Scientist: The target is the outer-membrane lipoprotein LolB, and the binder is a nanobody. Residues are numbered by position along each chain as shown.

Target sequence: MKHAPVILVCLMLMLQGCATQPDRAPTEPGRSAEAISNWILTGKLGVTRGKRRDFVAINRWNQEGNRYDIQLSSTLFGLGAARLSGSHDRVILEQGDERYVANNPEALIEDALGLALPLQALQWWVRGLPAPEQPAIRIRTSDDGQARLFTQHGWQVKLSRFQRHHGFELPGRIDLQRENLHIRLVITSWHLN

Starting binder, the first current lead: EVQLQASGGGFVQPGGSLRLSCAASGYTSGIYAMGWFRQAPGKEREFVSAINLRLPNKTYYADSVKGRFTISRDNSKNTVYLQMNSLRAEDTATYYCAPSTFTLNPYNEESYDYWGQGTQVTVSS

The structures are computed, and each verdict condenses a prediction model's view of the interface, not a laboratory measurement. Does pairing proline 56 to alanine in CDR2 with phenylalanine 102 to tryptophan in CDR3 make this binder stickier to the target?

Colleague: No, it is predicted to be far less sticky, so the starting design stays the current lead. Pro56 only grazes the target's Tyr100, and alanine makes no steady contact at all. Phe102 lies against the target's Val47 and Asp54, while tryptophan spreads further, onto Arg49 and Arg52 as well. The binder's Lys58 also gains packing against Gln95. More contact comes with a much poorer prediction, so the contacts don't explain this drop.

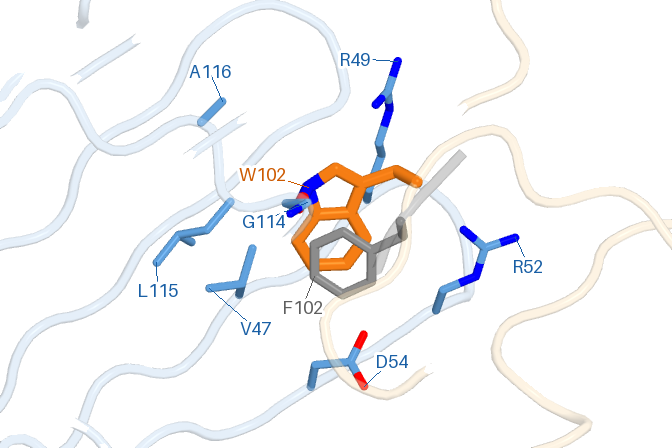
Phenylalanine 102 to tryptophan, with the old side chain in gray, the new one in orange, and target residues including Val47, Arg49, Arg52 and Asp54 in blue. The close-ups each come from a single predicted structure, whose polar contacts are dashed; the text counts only contacts that most of the models share.

Scientist: Next is lysine 58 to asparagine in CDR2, with serine 111 to valine in CDR3. Does this pair reduce the binder's affinity for the target?

Colleague: No, it is predicted to raise it, and the double mutant becomes the current lead. Lys58 hydrogen-bonds to the target's Gln95, forms a salt bridge with Glu98 and packs on Tyr100. Asn58 gives up the salt bridge but hydrogen-bonds to both Gln95 and Tyr100. At 111, serine's backbone hydrogen bond to Arg52 gives way to valine packing on Asp54. The whole pose shifts too: the binder's Tyr60 now hydrogen-bonds to Gln95, and its Asn105 to Asp54. These new polar contacts may outweigh the lost salt bridge, but the round can't say which mutation matters more.

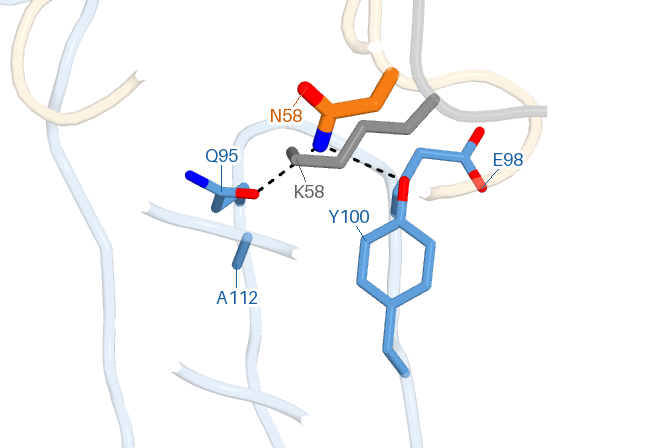
Lysine 58 to asparagine, drawn with the target's Gln95, Glu98, Tyr100 and Ala112.

Scientist: From that lead, take phenylalanine 102 to leucine and tyrosine 107 to glycine, both in CDR3. Gain, loss or no change?

Colleague: A predicted gain, and both mutations are carried forward. Phe102 now packs on the target's Val47, Arg49 and Asp54; leucine keeps the first two and leaves Asp54. Tyr107 packs on Leu79, whereas glycine, with no side chain to offer, just brushes Phe77 and Leu79. Contact shrinks at both positions, so the listed contacts don't account for the improvement.

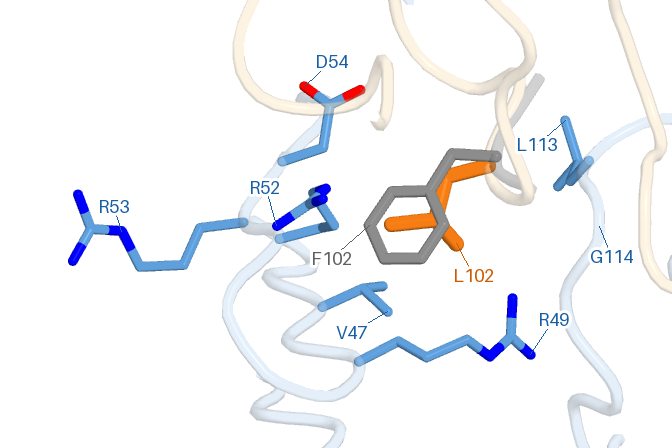
Phenylalanine 102 to leucine, drawn with target residues including Val47, Arg49 and Asp54.

Scientist: Now tyrosine 32 to arginine in CDR1, together with asparagine 108 to aspartate in CDR3. Is that an upgrade over the current lead for binding?

Colleague: No, the prediction is a steep downgrade, and the lead is unchanged. Tyr32 hydrogen-bonds to the target's Glu110 and packs on Glu110 and Gly114. Arginine keeps that packing and adds a salt bridge to Glu110, which looks attractive on paper. Asn108, though, uses its side chain to hydrogen-bond to Asp54 and to the backbone of Arg53. Aspartate loses both bonds and brings a second negative charge close to Asp54. That repulsion is a likely part of the cost, though the two mutations are not separated. Leu102 also loses its contact with Val47.

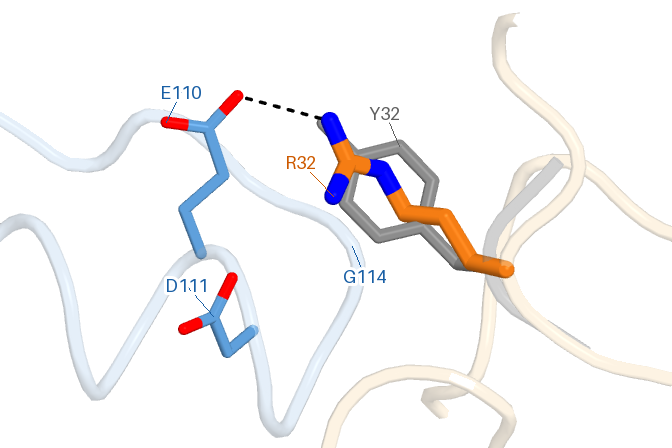
Tyrosine 32 to arginine, drawn with the target's Glu110, Asp111 and Gly114.

Scientist: Does combining asparagine 57 to histidine in CDR2 with glycine 107 to leucine in CDR3 compromise binding relative to the current lead?

Colleague: Yes, the model expects it to, clearly though not drastically, so neither mutation is kept. Histidine packs on the target's Glu98 just as Asn57 does. Leu107 packs properly on Phe77 and Leu79, which glycine scarcely meets. Nothing is lost on paper, so the contacts leave this result unexplained.

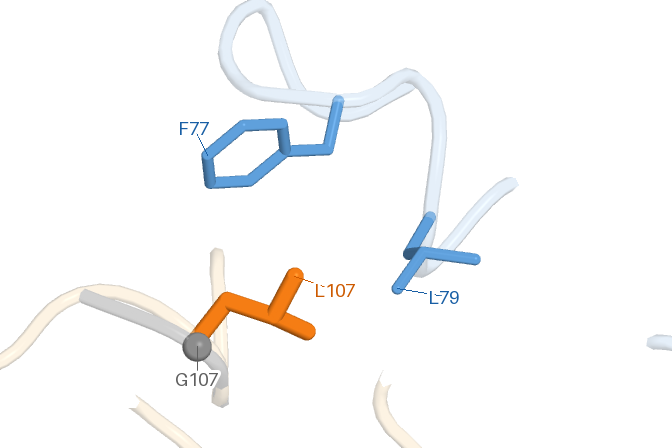
Glycine 107 to leucine, drawn with the target's Phe77 and Leu79.

Scientist: What about proline 56 to tyrosine and asparagine 108 to tryptophan? Do they render the binder less effective at binding the target?

Colleague: Yes, far less effective by prediction, and the lead stands. The model can no longer place the binder reliably, so there are no new contacts to read. In the lead, Pro56 packs on the target's Tyr100 and its backbone hydrogen-bonds to that residue, while Asn108 bonds to Asp54 and the backbone of Arg53. Tryptophan is much larger and less polar than asparagine, so it probably can't replace those bonds; tyrosine 56 may be at fault as well.

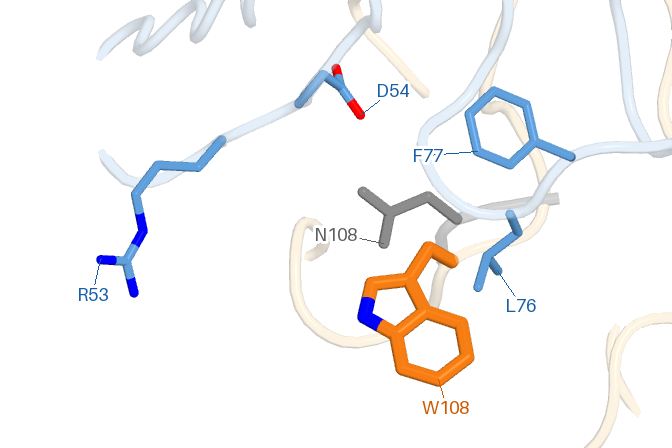
Asparagine 108 to tryptophan, drawn with the target's Arg53, Asp54, Leu76 and Phe77.

Scientist: Back to position 32, with tyrosine 32 to asparagine, plus valine 111 to glutamate. Does this make the binder stickier to the target?

Colleague: Yes, stickier by prediction, and this pair joins the current lead. Tyr32's hydrogen bond to the target's Glu110 is replaced by one from Asn32's side chain to the backbone of Asp111, and packing on Gly114 remains. Glu111 still packs on Asp54, as valine does, but sets like charges near each other. Thr103 loses side-chain hydrogen bonds to the backbone of Ala112 and Leu113, and Asn105 loses a backbone hydrogen bond to Asp54. On balance the contacts don't explain the gain.

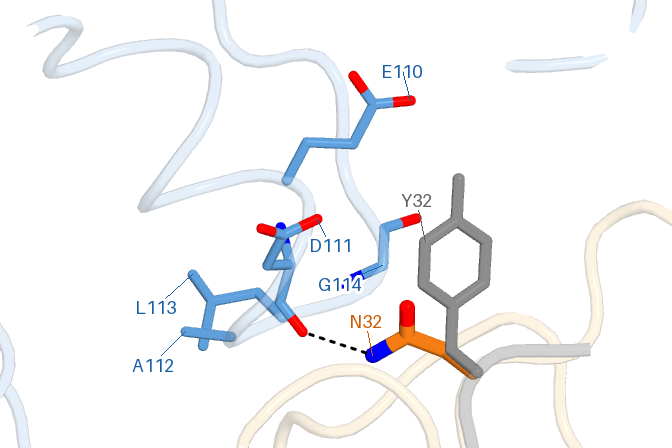
Tyrosine 32 to asparagine, drawn with target residues including Glu110, Asp111 and Gly114.

Scientist: Does leucine 55 to arginine in CDR2, with threonine 101 to serine in CDR3, reduce the binder's affinity for the target?

Colleague: Yes, the predicted reduction is large, and the lead stays put. No trustworthy pose comes out. Leu55 normally packs on the target's Tyr100, Asp111 and Ala112, and Thr101 packs on Arg49 while hydrogen-bonding to it through both backbone and side chain. Arginine likely makes a poor substitute for leucine's greasy contact with Tyr100 and Ala112, but the serine change can't be cleared.

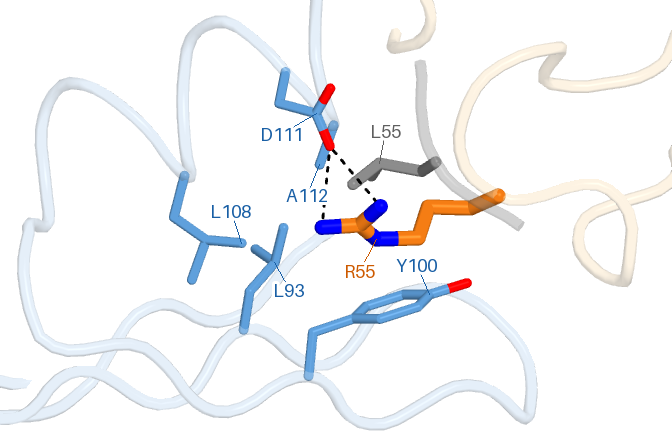
Leucine 55 to arginine, drawn with target residues including Tyr100, Asp111 and Ala112.

Scientist: Asparagine 32 to leucine, and tyrosine 112 to alanine in CDR3. Gain, loss or no change?

Colleague: A large predicted loss, so Asn32 and Tyr112 remain. Leu32 packs on the target's Asp111 and Gly114, but its side chain can't form the hydrogen bond that asparagine makes to the backbone of Asp111, a plausible part of the cost. Tyr112 has only a light touch on Arg52, and alanine has none. Elsewhere, Thr101 trades its hydrogen bonds to Arg49 for one to Arg52, and Leu102 comes away from Val47.

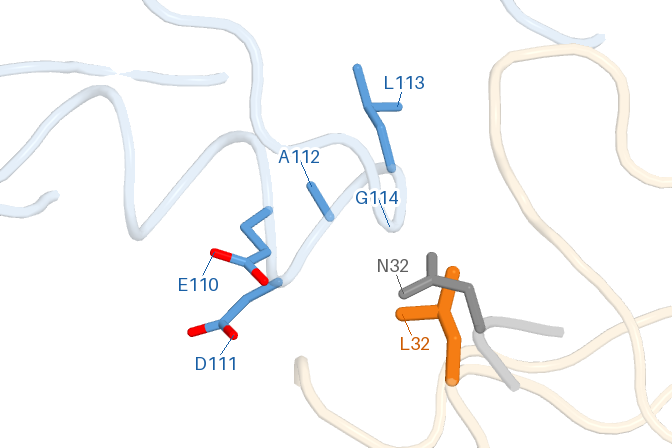
Asparagine 32 to leucine, drawn with target residues including Asp111 and Gly114.

Scientist: Two CDR2 mutations now: asparagine 52 to tyrosine and proline 56 to methionine. Is the pair an upgrade over the current lead?

Colleague: No, it is predicted to be a severe downgrade, and the lead holds. Again the model finds no dependable pose. Asn52's side chain hydrogen-bonds to the backbone of the target's Asp111 and Ala112, and Pro56 holds Tyr100 by packing and a backbone hydrogen bond. Tyrosine is much bulkier than asparagine and may not fit in its place, though methionine 56 could also contribute.

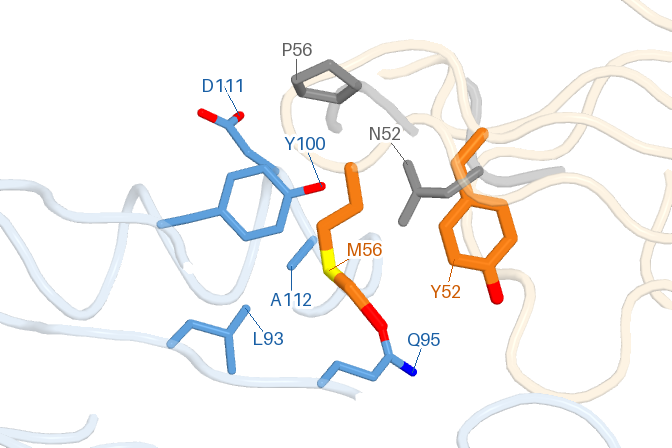
Proline 56 to methionine and asparagine 52 to tyrosine, drawn with target residues including Tyr100, Asp111 and Ala112.

Scientist: Does asparagine 57 to aspartate, combined with leucine 104 to phenylalanine in CDR3, compromise binding relative to the current lead?

Colleague: Yes, badly, according to the prediction, and both are dropped. Asn57 packs on the target's Glu98; aspartate puts a negative charge beside that negative residue, and the repulsion probably hurts. Phe104 keeps all of leucine's contacts, with Val47, Asp54, Val56 and Leu113, and adds Phe55 and Leu115. The extra contact doesn't rescue the design, and phenylalanine's own effect stays unknown.

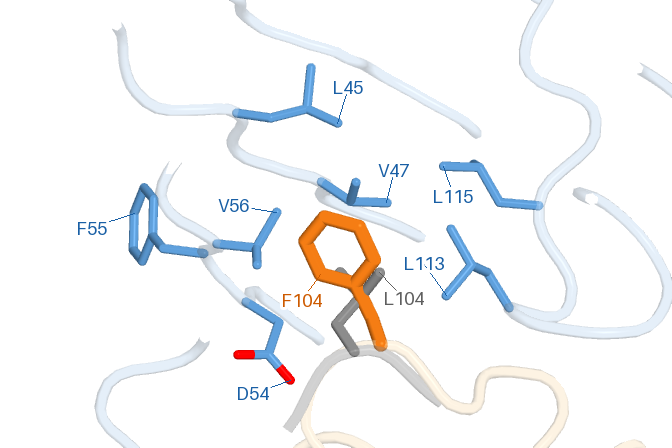
Leucine 104 to phenylalanine, drawn with target residues including Val47, Val56, Leu113 and Leu115.

Scientist: Threonine 101 to lysine, with glycine 107 to threonine. Do they render the binder less effective at binding the target?

Colleague: Yes, less effective by prediction, by a clear but not extreme margin, so the lead is kept. Lys101 still packs on the target's Arg49 but loses both of threonine's hydrogen bonds to it. Placing one positive residue against another is a likely penalty. Thr107 packs on Leu79 more firmly than glycine does, with no visible benefit to the pair.

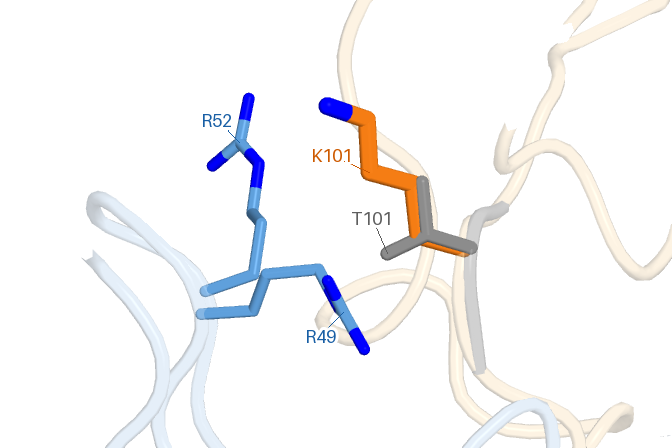
Threonine 101 to lysine, drawn with the target's Arg49 and Arg52.

Scientist: Does arginine 54 to lysine in CDR2, with threonine 103 to isoleucine in CDR3, make this binder stickier to the target?

Colleague: No, it is predicted to be plainly less sticky, and the lead is unchanged. Arg54 packs on the target's Asp111 and forms a salt bridge with it; lysine keeps only the packing, and losing that salt bridge probably matters. Ile103 keeps threonine's backbone pairing with Leu113 and adds contact with Ala112. Meanwhile, Asn32 loses its hydrogen bond to the backbone of Asp111.

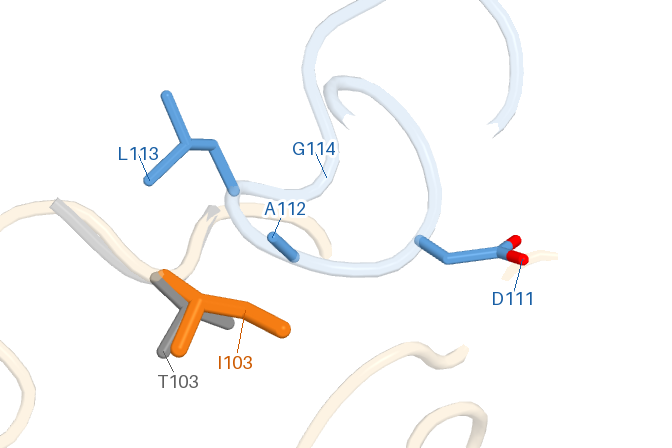
Threonine 103 to isoleucine, drawn with the target's Asp111, Ala112, Leu113 and Gly114.

Scientist: Asparagine 105 to tyrosine and the binder's own glutamate 110 to tyrosine, both in CDR3. Does this reduce the binder's affinity for the target?

Colleague: Yes, drastically, the model predicts, and the lead survives. The pose is no longer reliable. Asn105 is a busy residue: its side chain hydrogen-bonds to the target's Asp54 and Ser74 and to the backbone of Phe55 and Thr75, and it packs on Leu79. A bulky tyrosine is unlikely to reproduce all of that. The binder's Glu110 only skims Arg52 and Arg53, so its share is harder to judge.

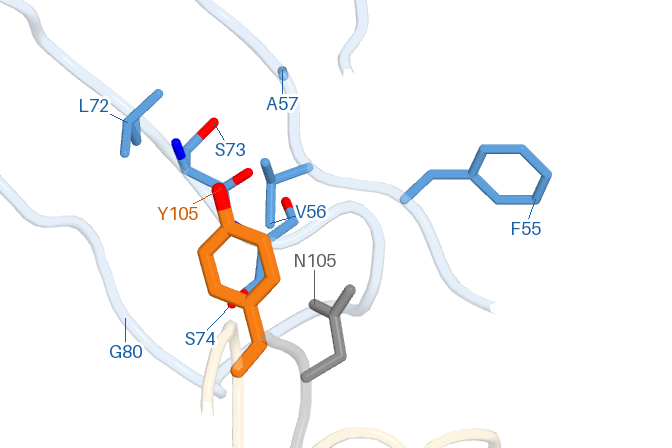
Asparagine 105 to tyrosine, with the variant laid onto the earlier design's pose, drawn with target residues including Phe55, Val56 and Ser74.

Scientist: Arginine 54 to valine, with proline 106 to valine in CDR3. Gain, loss or no change?

Colleague: A large predicted loss, with no dependable pose, so the lead keeps Arg54 and Pro106. Valine carries no charge and can't form arginine's salt bridge with the target's Asp111, which probably contributes. Pro106 has just a faint contact with Leu79, but its replacement isn't tested separately.

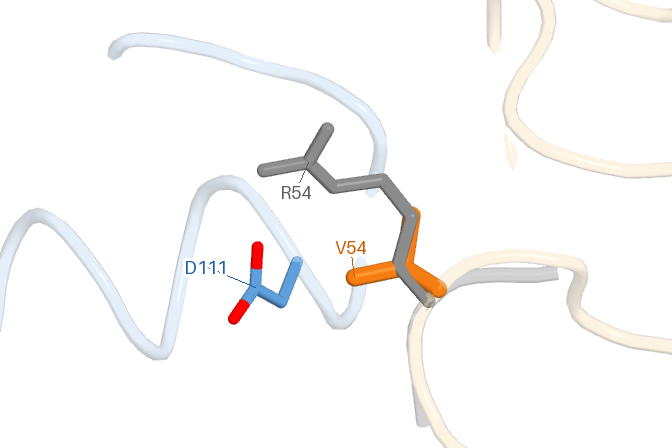
Arginine 54 to valine, with the variant laid onto the earlier design's pose, drawn with the target's Asp111.

Scientist: So which design finishes on top?

Colleague: The one set by tyrosine 32 to asparagine and valine 111 to glutamate. It also carries Asn58, Leu102 and Gly107, and it is predicted to be far better than the start, with a confidently modelled interface.

Final binder: EVQLQASGGGFVQPGGSLRLSCAASGYTSGINAMGWFRQAPGKEREFVSAINLRLPNNTYYADSVKGRFTISRDNSKNTVYLQMNSLRAEDTATYYCAPSTLTLNPGNEEEYDYWGQGTQVTVSS

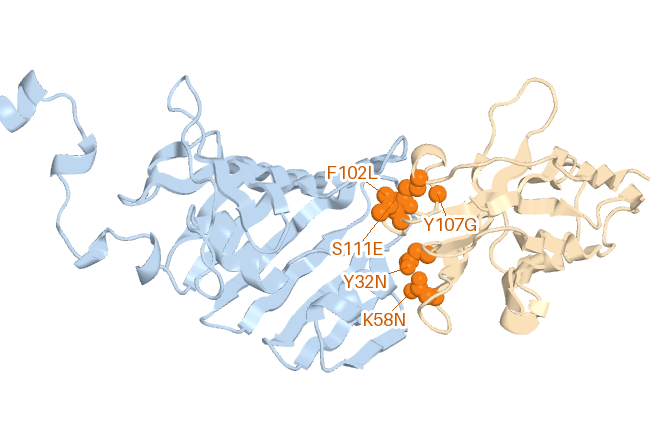
The whole final complex, with the target in pale blue, the binder in pale orange, and side chains that differ from the start as orange spheres.

Scientist: What does this target want from a binder, then?

Colleague: Every round changes two residues, so these are leanings in the predictions, not proofs. Around the target's Asp111 and Ala112, they favor small polar side chains at 32 and 52, where asparagine reaches the backbone, and arginine at 54 for its salt bridge. Lysine and valine at 54 both sit in losing pairs. Leucine 55 supplies greasy contact, and proline 56 meets Tyr100; alanine, tyrosine and methionine at 56 all appear in heavy losses.

Near Glu98 and Gln95, asparagine suits 57 and 58, and an added negative charge at 57 looks risky. In CDR3, threonine 101 serves Arg49 better than lysine seems to, and leucine fares better than the larger aromatics at 102. Leucine 104 fills a greasy patch around Val47, Val56 and Leu113. Asparagines 105 and 108 bond to Asp54, so bulky replacements there, or a negative charge at 108, are best avoided. Glycine is favored at 107, even though larger side chains touch more.

Glutamate 111 is the caution: it sits near Asp54 in the best design, yet its contacts don't show why. Counting contacts alone would mislead here.